The target was an ankyrin repeat-containing protein from Bacteroidota.

Target sequence: MGIFSKKEKKSEVKSSYNEENEINLFDVDIHSEAFLEKVRELKDVNKKFQKGFNLLHFACEYHNIQLAKELLERNIAIEEKNIHGNTPLWIAVFNSKENYEMVDLLMLHHANPNSVNNAGNTPLKLAESFGDELLIRRLKPTG

Starting minibinder sequence: MTYEEQFEKSSKDFEEFLKKGEKEIEEAKKNGKDPEDVKEDYEMDIEAFEKALKWLAEKIKEQQ

This is the structural model for those sequences.
């Protein structure tokens, strides 16, 4: 199989990178206010990074609520799938640890709890596997 | 559902998920696709099931 087709056939992944395009987001701690300031300066919030993450995936991974709020206000692609087919909501559920603030924020912005990843799983199914009734309730439509 | 009942259900769901993954890996081999790509898609969900079962086991233990 052509495993090298996903490798950098060229000497560097970003050899055409130039400094006009973007600030270097990951020079600072993703939890810091300095990171938020760099994101506010971005021209396009919908950039994708390693493993197909957008910034909202990172906000969910690192529990950065303020970052998530600002990204959603700037209309970041809330349903973007990473290389495994996982949306930001899937990551928020995976990392919830009985803290539901990120899940609530994403659901307020109409994230899809039934988005299917590459393995056939969904954010709702993941929550059901935990058996965390408070989490499950947040992912279901109110009747 | 009690934590014990949920643990049993999630264990069964995990077993079914693993069987599905094995079938998809075999199908990838038959179609000349790299089975590692299929395996990679399943690895995070496997971690999620393991995390869920560990969390449930802790909850059951806390009930004593």
């Amino acid at each position: 199989m052509g495993i090298f087709s996903k490798k950098e056939k060229k000497s560097e992944v970003k050899s055409s990178y130039n400094e006009e395009n973007e600030i270097n987001l990951f020079d600072v701690d993703i939890h810091s206010e300095a990171f938020l300031e760099k994101v506010r300066e971005l021209k396009d919030v919908n950039k994708k990074f390693q493993k197909g993450f957008n910034l909202l995936h990172f906000a969910c991974e690192y529990h950065n609520i303020q970052l998530a709020k600002e990204l959603l206000e700037r209309n970041i692609a809330i349903e973007e799938k990473n290389i495994h087919g996982n949306t930001p909501l899937w990551i928020a559920v995976f990392n919830s640890k009985e803290n539901y603030e990120m899940v609530d924020l994403l659901m307020l912005h109409h994230a899809n709890p039934n988005s299917v990843n590459n393995a056939g799983n969904t954010p709702l199914k993941l929550a059901e596997s935990f058996g965390d009734e408070l989490l499950i309730r947040r992912l279901k439509p109110t009747g | 559902m009690t934590y014990e009942e949920q643990f049993e259900k999630s264990s069964k769901d995990f077993e079914e998920f693993l069987k599905k993954g094995e079938k998809e890996i075999e199908e990838a081999k038959k179609n000349g696709k790299d089975p590692e790509d299929v395996k990679e898609d399943y690895e995070m969900d496997i971690e999620a099931f393991e995390k869920a079962l560990k969390w449930l086991a802790e909850k059951i233990k806390e009930q004593q």

All structures and outcomes below were predicted rather than measured, and real binding may differ.

## Step 1: Met44 to His, Lys51 to Trp

In the starting binder, Met44 rested on target Trp90, while Lys51 touched target Phe94 and Phe130 and hydrogen-bonded to the Phe94 backbone. Given His44 and Trp51, predicted binding dropped sharply, and the starting design remained the baseline.

His44 met target His84 and Asn86 in place of Trp90. Trp51 lay against target Phe94, Lys97 and Phe130 without the backbone bond, and binder Glu47 lost Phe94. These losses may have outweighed the new contacts, though neither substitution was tested alone.

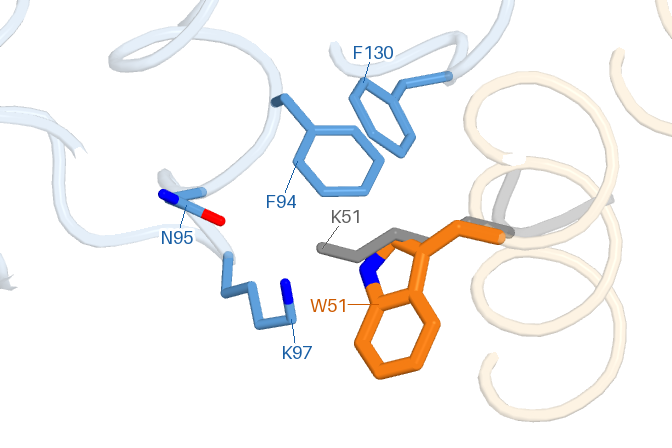
Lys51 to Trp, with the old side chain gray, the new one orange, and target Phe94, Asn95, Lys97 and Phe130 blue. In every panel, a dashed line is a polar contact in that particular model; the description keeps to bonds found in a majority of the models.

## Step 2: Trp55 to Phe

Binder Trp55 touched target Glu98, Phe130 and Asp132 and hydrogen-bonded to Glu98. In the prediction, Phe seemed binding-neutral, and it was not adopted.

The smaller ring kept contact with target Glu98 and Phe130, suggesting that the indole's hydrogen bond and its reach to Asp132 were dispensable.

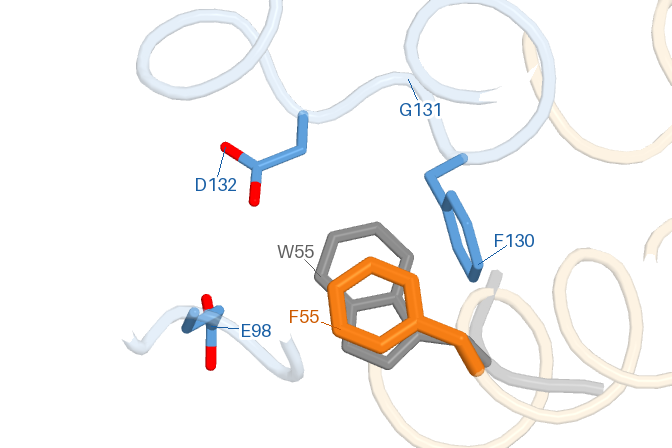
Trp55 to Phe beside target Glu98, Phe130 and Asp132.

## Step 3: Ser10 to Asp

Binder Ser10 hydrogen-bonded to the backbone of target Ser129. The computed verdict on the Asp variant was an impaired binder, and the baseline stood.

Asp10 still touched target Ser129 but lost the bond, plausibly because a carboxylate cannot donate one as a hydroxyl can.

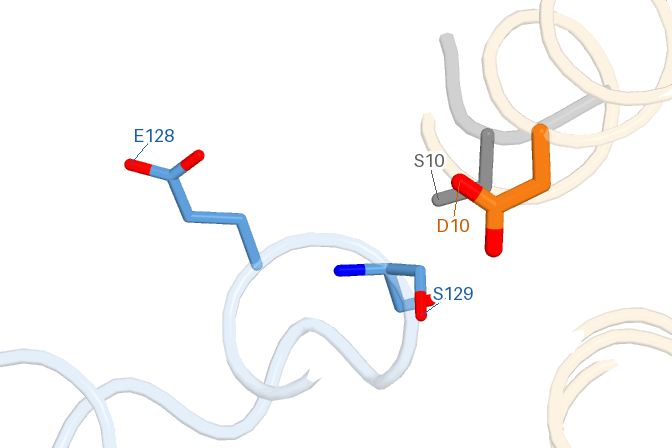
Ser10 to Asp beside target Glu128 and Ser129.

## Step 4: Gly21 to Met, Met44 to Gln

Binder Gly21 had no persistent target contact, and Met44 lay against target Trp90. With both substitutions, predicted binding rose, and the variant became the baseline.

Gln44 kept target Trp90 and hydrogen-bonded to His84 and Asn86, while binder Glu43 also bonded to His84. Met21 still made no lasting contact. The amide's fit to the polar residues beside Trp90 was the likelier explanation, although Met21 could have stabilized the first helix.

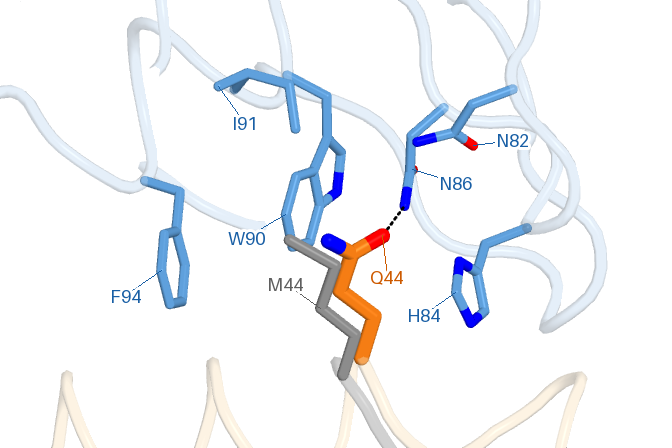
Met44 to Gln among target Asn82, His84, Asn86 and Trp90.

## Step 5: Leu56 to Phe, Lys59 to Tyr

Binder Leu56 grazed target Ser129 and Phe130, and Lys59 formed a salt bridge with target Glu98. The aromatic pair appeared to hurt predicted binding severely and was discarded.

The variant could not be placed reliably on the target, so its contacts were unknown. Tyr could not have kept the salt bridge, and the added bulk may have fitted poorly.

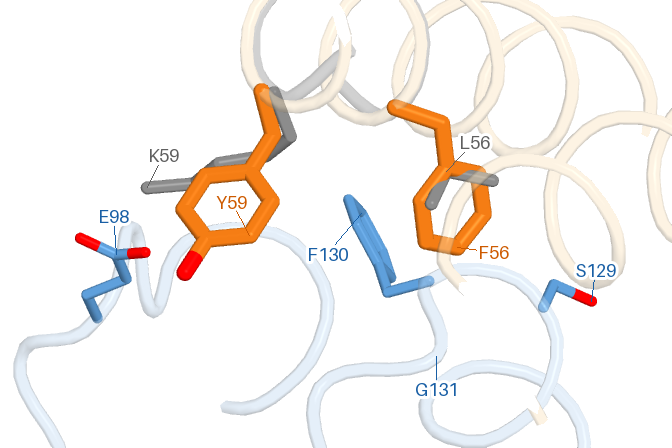
Leu56 to Phe and Lys59 to Tyr, overlaid on the earlier design's pose near target Glu98, Ser129 and Phe130.

## Step 6: Lys20 to His, Gln44 to Leu

Binder Lys20 hydrogen-bonded to the backbone of target Ala119; Gln44 bonded to target His84 and Asn86 and touched Trp90. The His20/Leu44 variant was predicted to be a greatly impaired binder and was set aside.

His20 only brushed target Ala119, and Leu44 touched target Ile3 and Trp90 without hydrogen bonding. Despite some gains elsewhere, the bonds lost at either position could explain the decline.

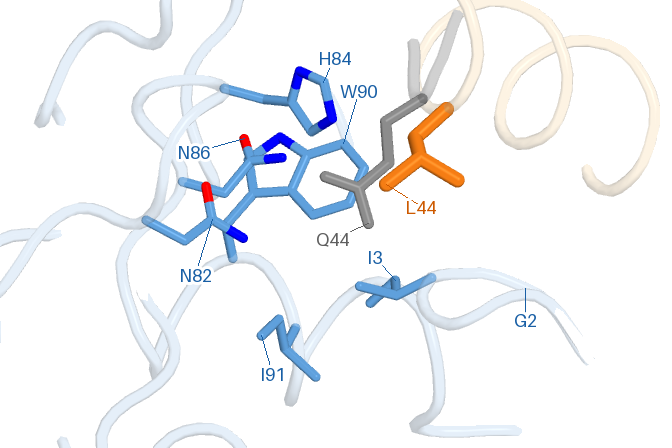
Gln44 to Leu near target Ile3, His84, Asn86 and Trp90.

## Step 7: Gln6 to Lys, Ser10 to Asn

Binder Gln6 touched target Gly131 and hydrogen-bonded to the Glu128 backbone, while Ser10 bonded to the backbone of target Ser129. Given Lys6 and Asn10, predicted binding dropped, leaving the baseline unchanged.

Lys6 bonded instead to the backbone of target Gly131 and formed a salt bridge with Glu133, and Asn10 preserved the serine's bond. These contacts did not explain the decline.

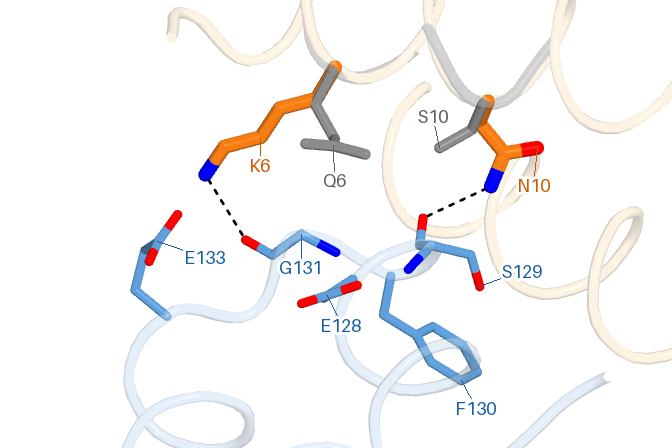
Gln6 to Lys and Ser10 to Asn beside target Glu128, Ser129, Gly131 and Glu133.

## Step 8: Tyr42 to Met, Ala48 to Phe

Binder Tyr42 contacted target Ala119, and Ala48 sat against target Trp90 and Phe94. Together the substitutions seemed very harmful to modelled binding and were not kept.

Met42 scarcely reached target Ala119. Phe48 met target Phe94, Leu126 and Phe130 but left Trp90, and target His84 exchanged its hydrogen bonds with binder Glu40, Glu43 and Gln44 for a bond with Asp41. The large ring may have displaced the second helix.

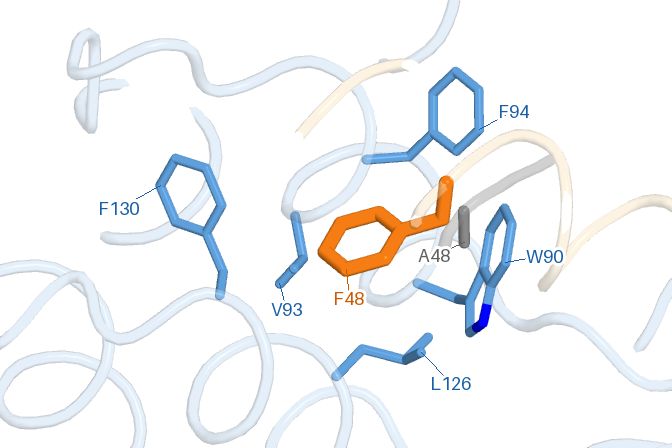
Ala48 to Phe among target Trp90, Phe94, Leu126 and Phe130.

## Step 9: Asp45 to Asn

Binder Asp45 hydrogen-bonded to target Asn117 and Asn121 and touched Ala119. The predicted verdict on Asn was a severely impaired binder, so Asp stayed.

Asn45 held target Asn121 but lost Asn117, and the bonds to target His84 rearranged as in step 8. Replacing an acceptor oxygen with a donor NH2 probably spoiled the pairing with Asn117, despite the similar shape.

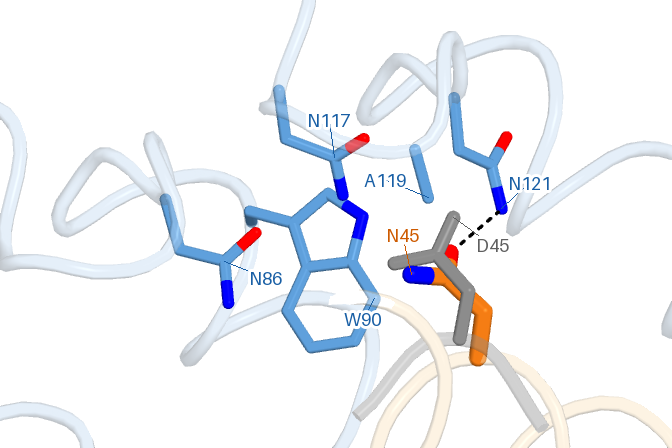
Asp45 to Asn beside target Asn117, Ala119 and Asn121.

## Step 10: Lys20 to Leu, Asp45 to His

Binder Lys20 bonded to the backbone of target Ala119, and Asp45 to target Asn117 and Asn121. With Leu20 and His45, predicted binding fell steeply, and the baseline was retained.

No dependable arrangement of the complex emerged. The imidazole may have been too bulky to sit by the target asparagines, but its effect was not separated from that of Leu20.

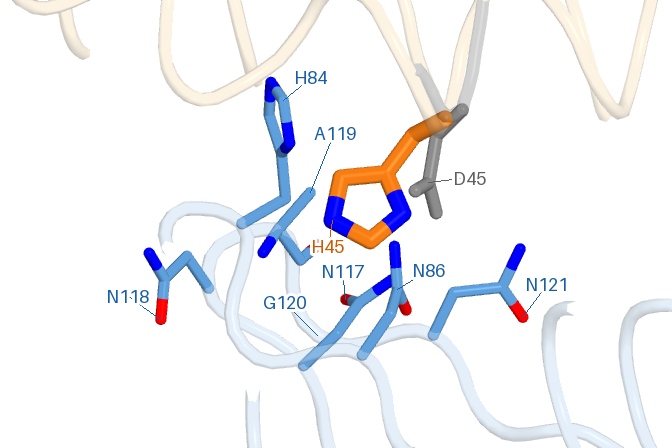
Asp45 to His, overlaid on the earlier design's pose near target Asn117, Ala119 and Asn121.

## Step 11: Gln6 to Arg, Asp13 to Leu

Binder Gln6 engaged target Gly131 and the Glu128 backbone, whereas Asp13 had no consistent target partner. The pair seemed to help predicted binding and entered the baseline.

Arg6 formed salt bridges with target Glu98 and Asp132 and bonded to the Phe130 backbone, while Leu13 settled against target Ser129. Binder Tyr3 and Lys9 gained hydrogen bonds to target Glu98 and the Glu128 backbone, respectively. Better charge pairing and nonpolar contact probably outweighed the bonds lost by binder Asp41 and Glu43.

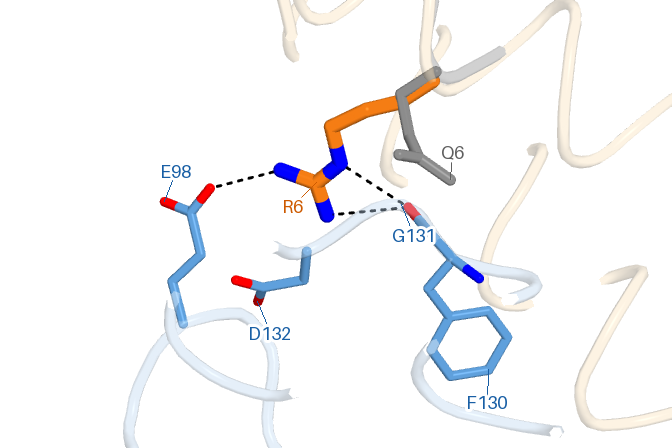
Gln6 to Arg near target Glu98, Phe130 and Asp132, with the old binder overlaid on the new pose.

## Step 12: Arg6 to Tyr, Ala48 to Ser

Binder Arg6 paired with target Glu98 and Asp132, and Ala48 nestled among target Trp90, Phe94 and Leu126. The Tyr6/Ser48 variant was computed to be a much poorer binder and was dropped.

Tyr6 turned toward target Glu133 and Ile136, and binder Tyr3 and Lys9 lost their bonds. Ser48 retained only target Phe94. Either the lost charge or a hydroxyl on a hydrophobic patch could have been costly.

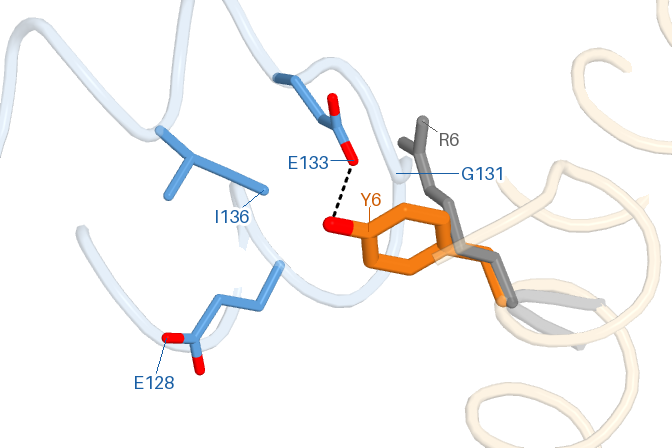
Arg6 to Tyr near target Gly131, Glu133 and Ile136, with the old binder overlaid on the new pose.

## Step 13: Gln44 to Leu

Binder Gln44 now hydrogen-bonded to target Asn82, His84 and Asn86 and leaned on Trp90. Given Leu alone, predicted binding dropped sharply, and Gln was retained.

Leu44 touched only target His84, and binder Lys9 lost its bond to target Glu128. This isolated substitution suggested that the site rewarded the amide's hydrogen bonds, which a nonpolar group of similar size could not supply.

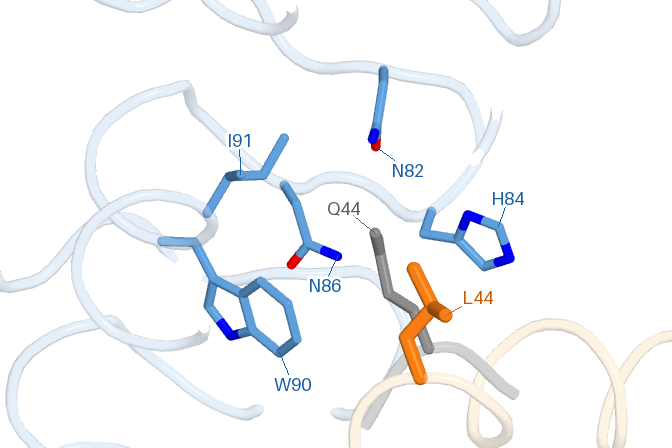
Gln44 to Leu among target Asn82, His84, Asn86 and Trp90.

## Step 14: Lys51 to Asp

Binder Lys51 touched target Phe94, bonded to Asn95 and lay near the positive charge of Lys97. The charge reversal appeared to help computed binding and was carried forward.

Asp51 kept target Phe94 and formed a salt bridge with Lys97, most likely turning a repulsion into an attraction.

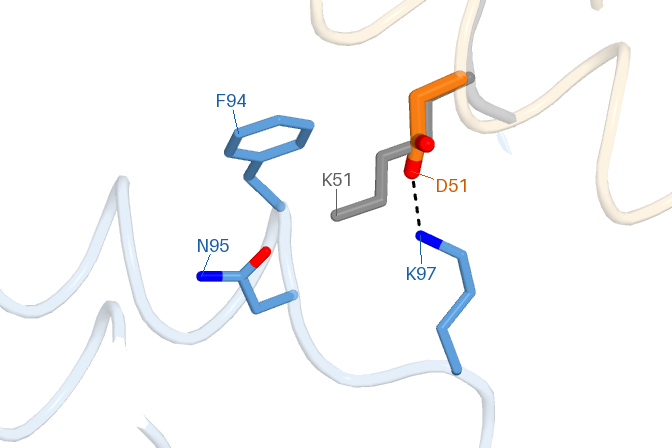
Lys51 to Asp beside target Phe94, Asn95 and Lys97.

## Step 15: Ser10 to Leu, Ala52 to Glu

Binder Ser10 bonded to the backbone of target Ser129, and Ala52 touched target Phe130. The predicted verdict on this pair was an improved binder, which became the baseline.

Leu10 traded the hydrogen bond for close contact with target Ser129 and Phe130. Glu52 kept Phe130 and added a salt bridge to target Lys97. Covering the aromatic ring, complementing the lysine, or both may have produced the gain.

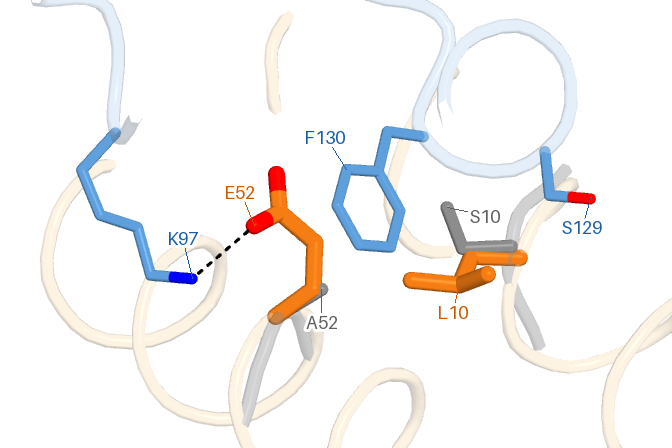
Ser10 to Leu and Ala52 to Glu near target Lys97, Ser129 and Phe130.

## Step 16: Arg6 to Glu, Phe49 to Thr

Binder Arg6 paired with target Glu98 and contacted Phe130 through Asp132, while Phe49 rested on target Ser129. With Glu6 and Thr49, predicted binding fell far below the baseline, and neither was kept.

Glu6 merely skimmed target Phe130 and Gly131, Thr49 had no stable target contact, and binder Ala48 lost target Leu126. Repulsion from the target's acidic patch probably compounded the looser fit.

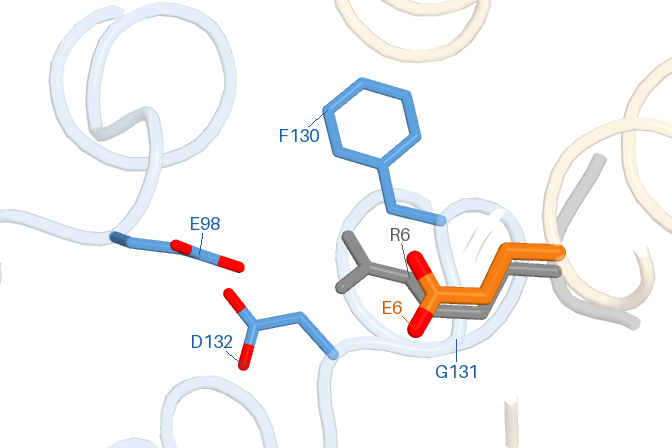
Arg6 to Glu beside target Glu98, Phe130, Gly131 and Asp132.

## Step 17: Leu10 to Gln, Asp41 to Ser

Binder Leu10 covered target Ser129 and Phe130, and Asp41 touched target Asn118. The substitutions seemed to hurt predicted binding and were not adopted.

Gln10 kept only target Phe130, whereas Ser41 still met Asn118. Reduced nonpolar contact at binder position 10 was a plausible cause, though the lost charge at 41 could also have mattered.

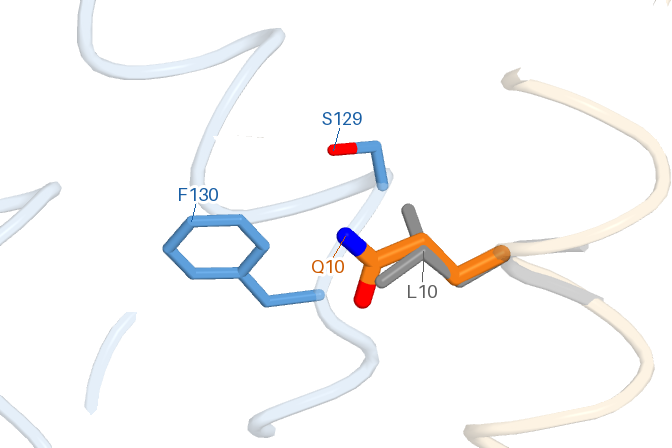
Leu10 to Gln beside target Ser129 and Phe130.

## Step 18: Ala48 to Trp, Asp51 to Gln

Binder Ala48 contacted target Trp90, Phe94 and Leu126; Asp51 touched target Phe94 and paired with Lys97. The variant was modelled as a strongly impaired binder, and the baseline stood.

Trp48 spread over target Asn86, Trp90, Ile91 and Phe94, but binder Gln44 and Asp45 lost their bonds to target Asn82 and Asn121, respectively. Gln51 lacked the salt bridge. Both crowding and the lost charge may have contributed.

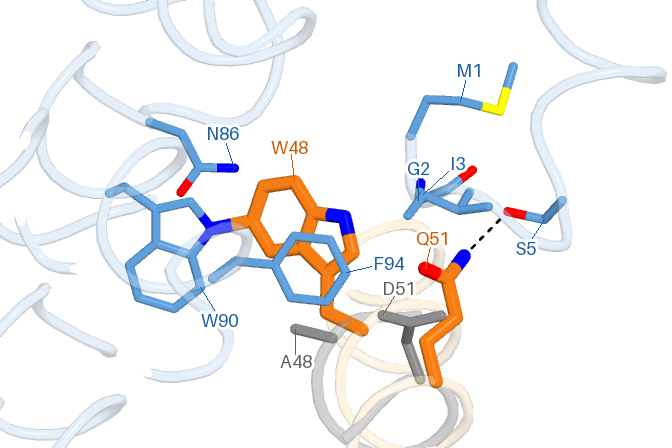
Ala48 to Trp and Asp51 to Gln near target Asn86, Trp90, Phe94 and N-terminal residues.

## Step 19: Lys20 to Leu, Asp45 to Thr

Binder Lys20 still bonded to the backbone of target Ala119, and Asp45 to target Asn117 and Asn121. Given Leu20 and Thr45, predicted binding stayed about level, and the baseline was kept.

Leu20 made no lasting target contact. Thr45 lay against target Trp90 and Asn121 and preserved the Asn117 bond that Asn45 had lost. That bond may therefore have mattered more than the charge, and His45 became the likelier cause of the fall in step 10.

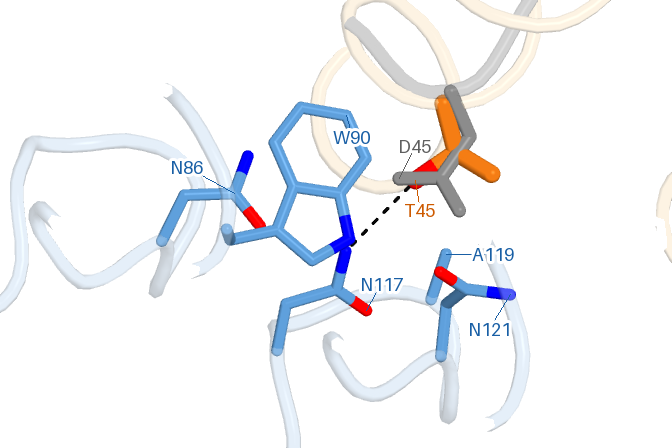
Asp45 to Thr among target Trp90, Asn117 and Asn121.

## Final design and target preferences

The best design came from step 15 and was predicted to bind far better than the start. It carried Gln6 to Arg, Ser10 to Leu, Asp13 to Leu, Gly21 to Met, Met44 to Gln, Lys51 to Asp and Ala52 to Glu.

Final sequence: MTYEERFEKLSKLFEEFLKKMEKEIEEAKKNGKDPEDVKEDYEQDIEAFEDELKWLAEKIKEQQ

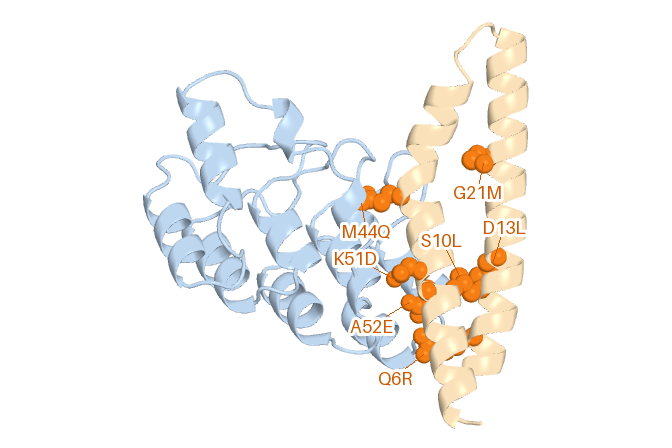
The final complex, with the target pale blue, the binder pale orange and side chains that differ from the start as orange spheres.

The clearest predicted preferences, supported by single substitutions, lay on the binder's second helix. Position 44 favored Gln, hydrogen-bonding around target Asn82, His84 and Asn86. Position 45 favored a compact partner for target Asn117, with Asp retained and Thr tolerated. Position 51 favored an acid facing target Lys97.

On the weaker evidence of paired substitutions, the predictions favored a small, nonpolar Ala48 against target Trp90, Phe94 and Leu126, and Glu52 near target Lys97. On the first helix they favored Arg6 toward target Glu98 and Asp132, and leucines at 10 and 13 over the target's Ser129–Phe130 surface. Binder Trp55 tolerated Phe, and Lys20 appeared replaceable.

The predictions disfavored Leu at binder position 44, Asn at 45 and Asp at 10. They also disfavored variants carrying His at 45, bulky or polar groups at 48, Lys, Tyr or Glu at 6, or aromatic rings at both 56 and 59.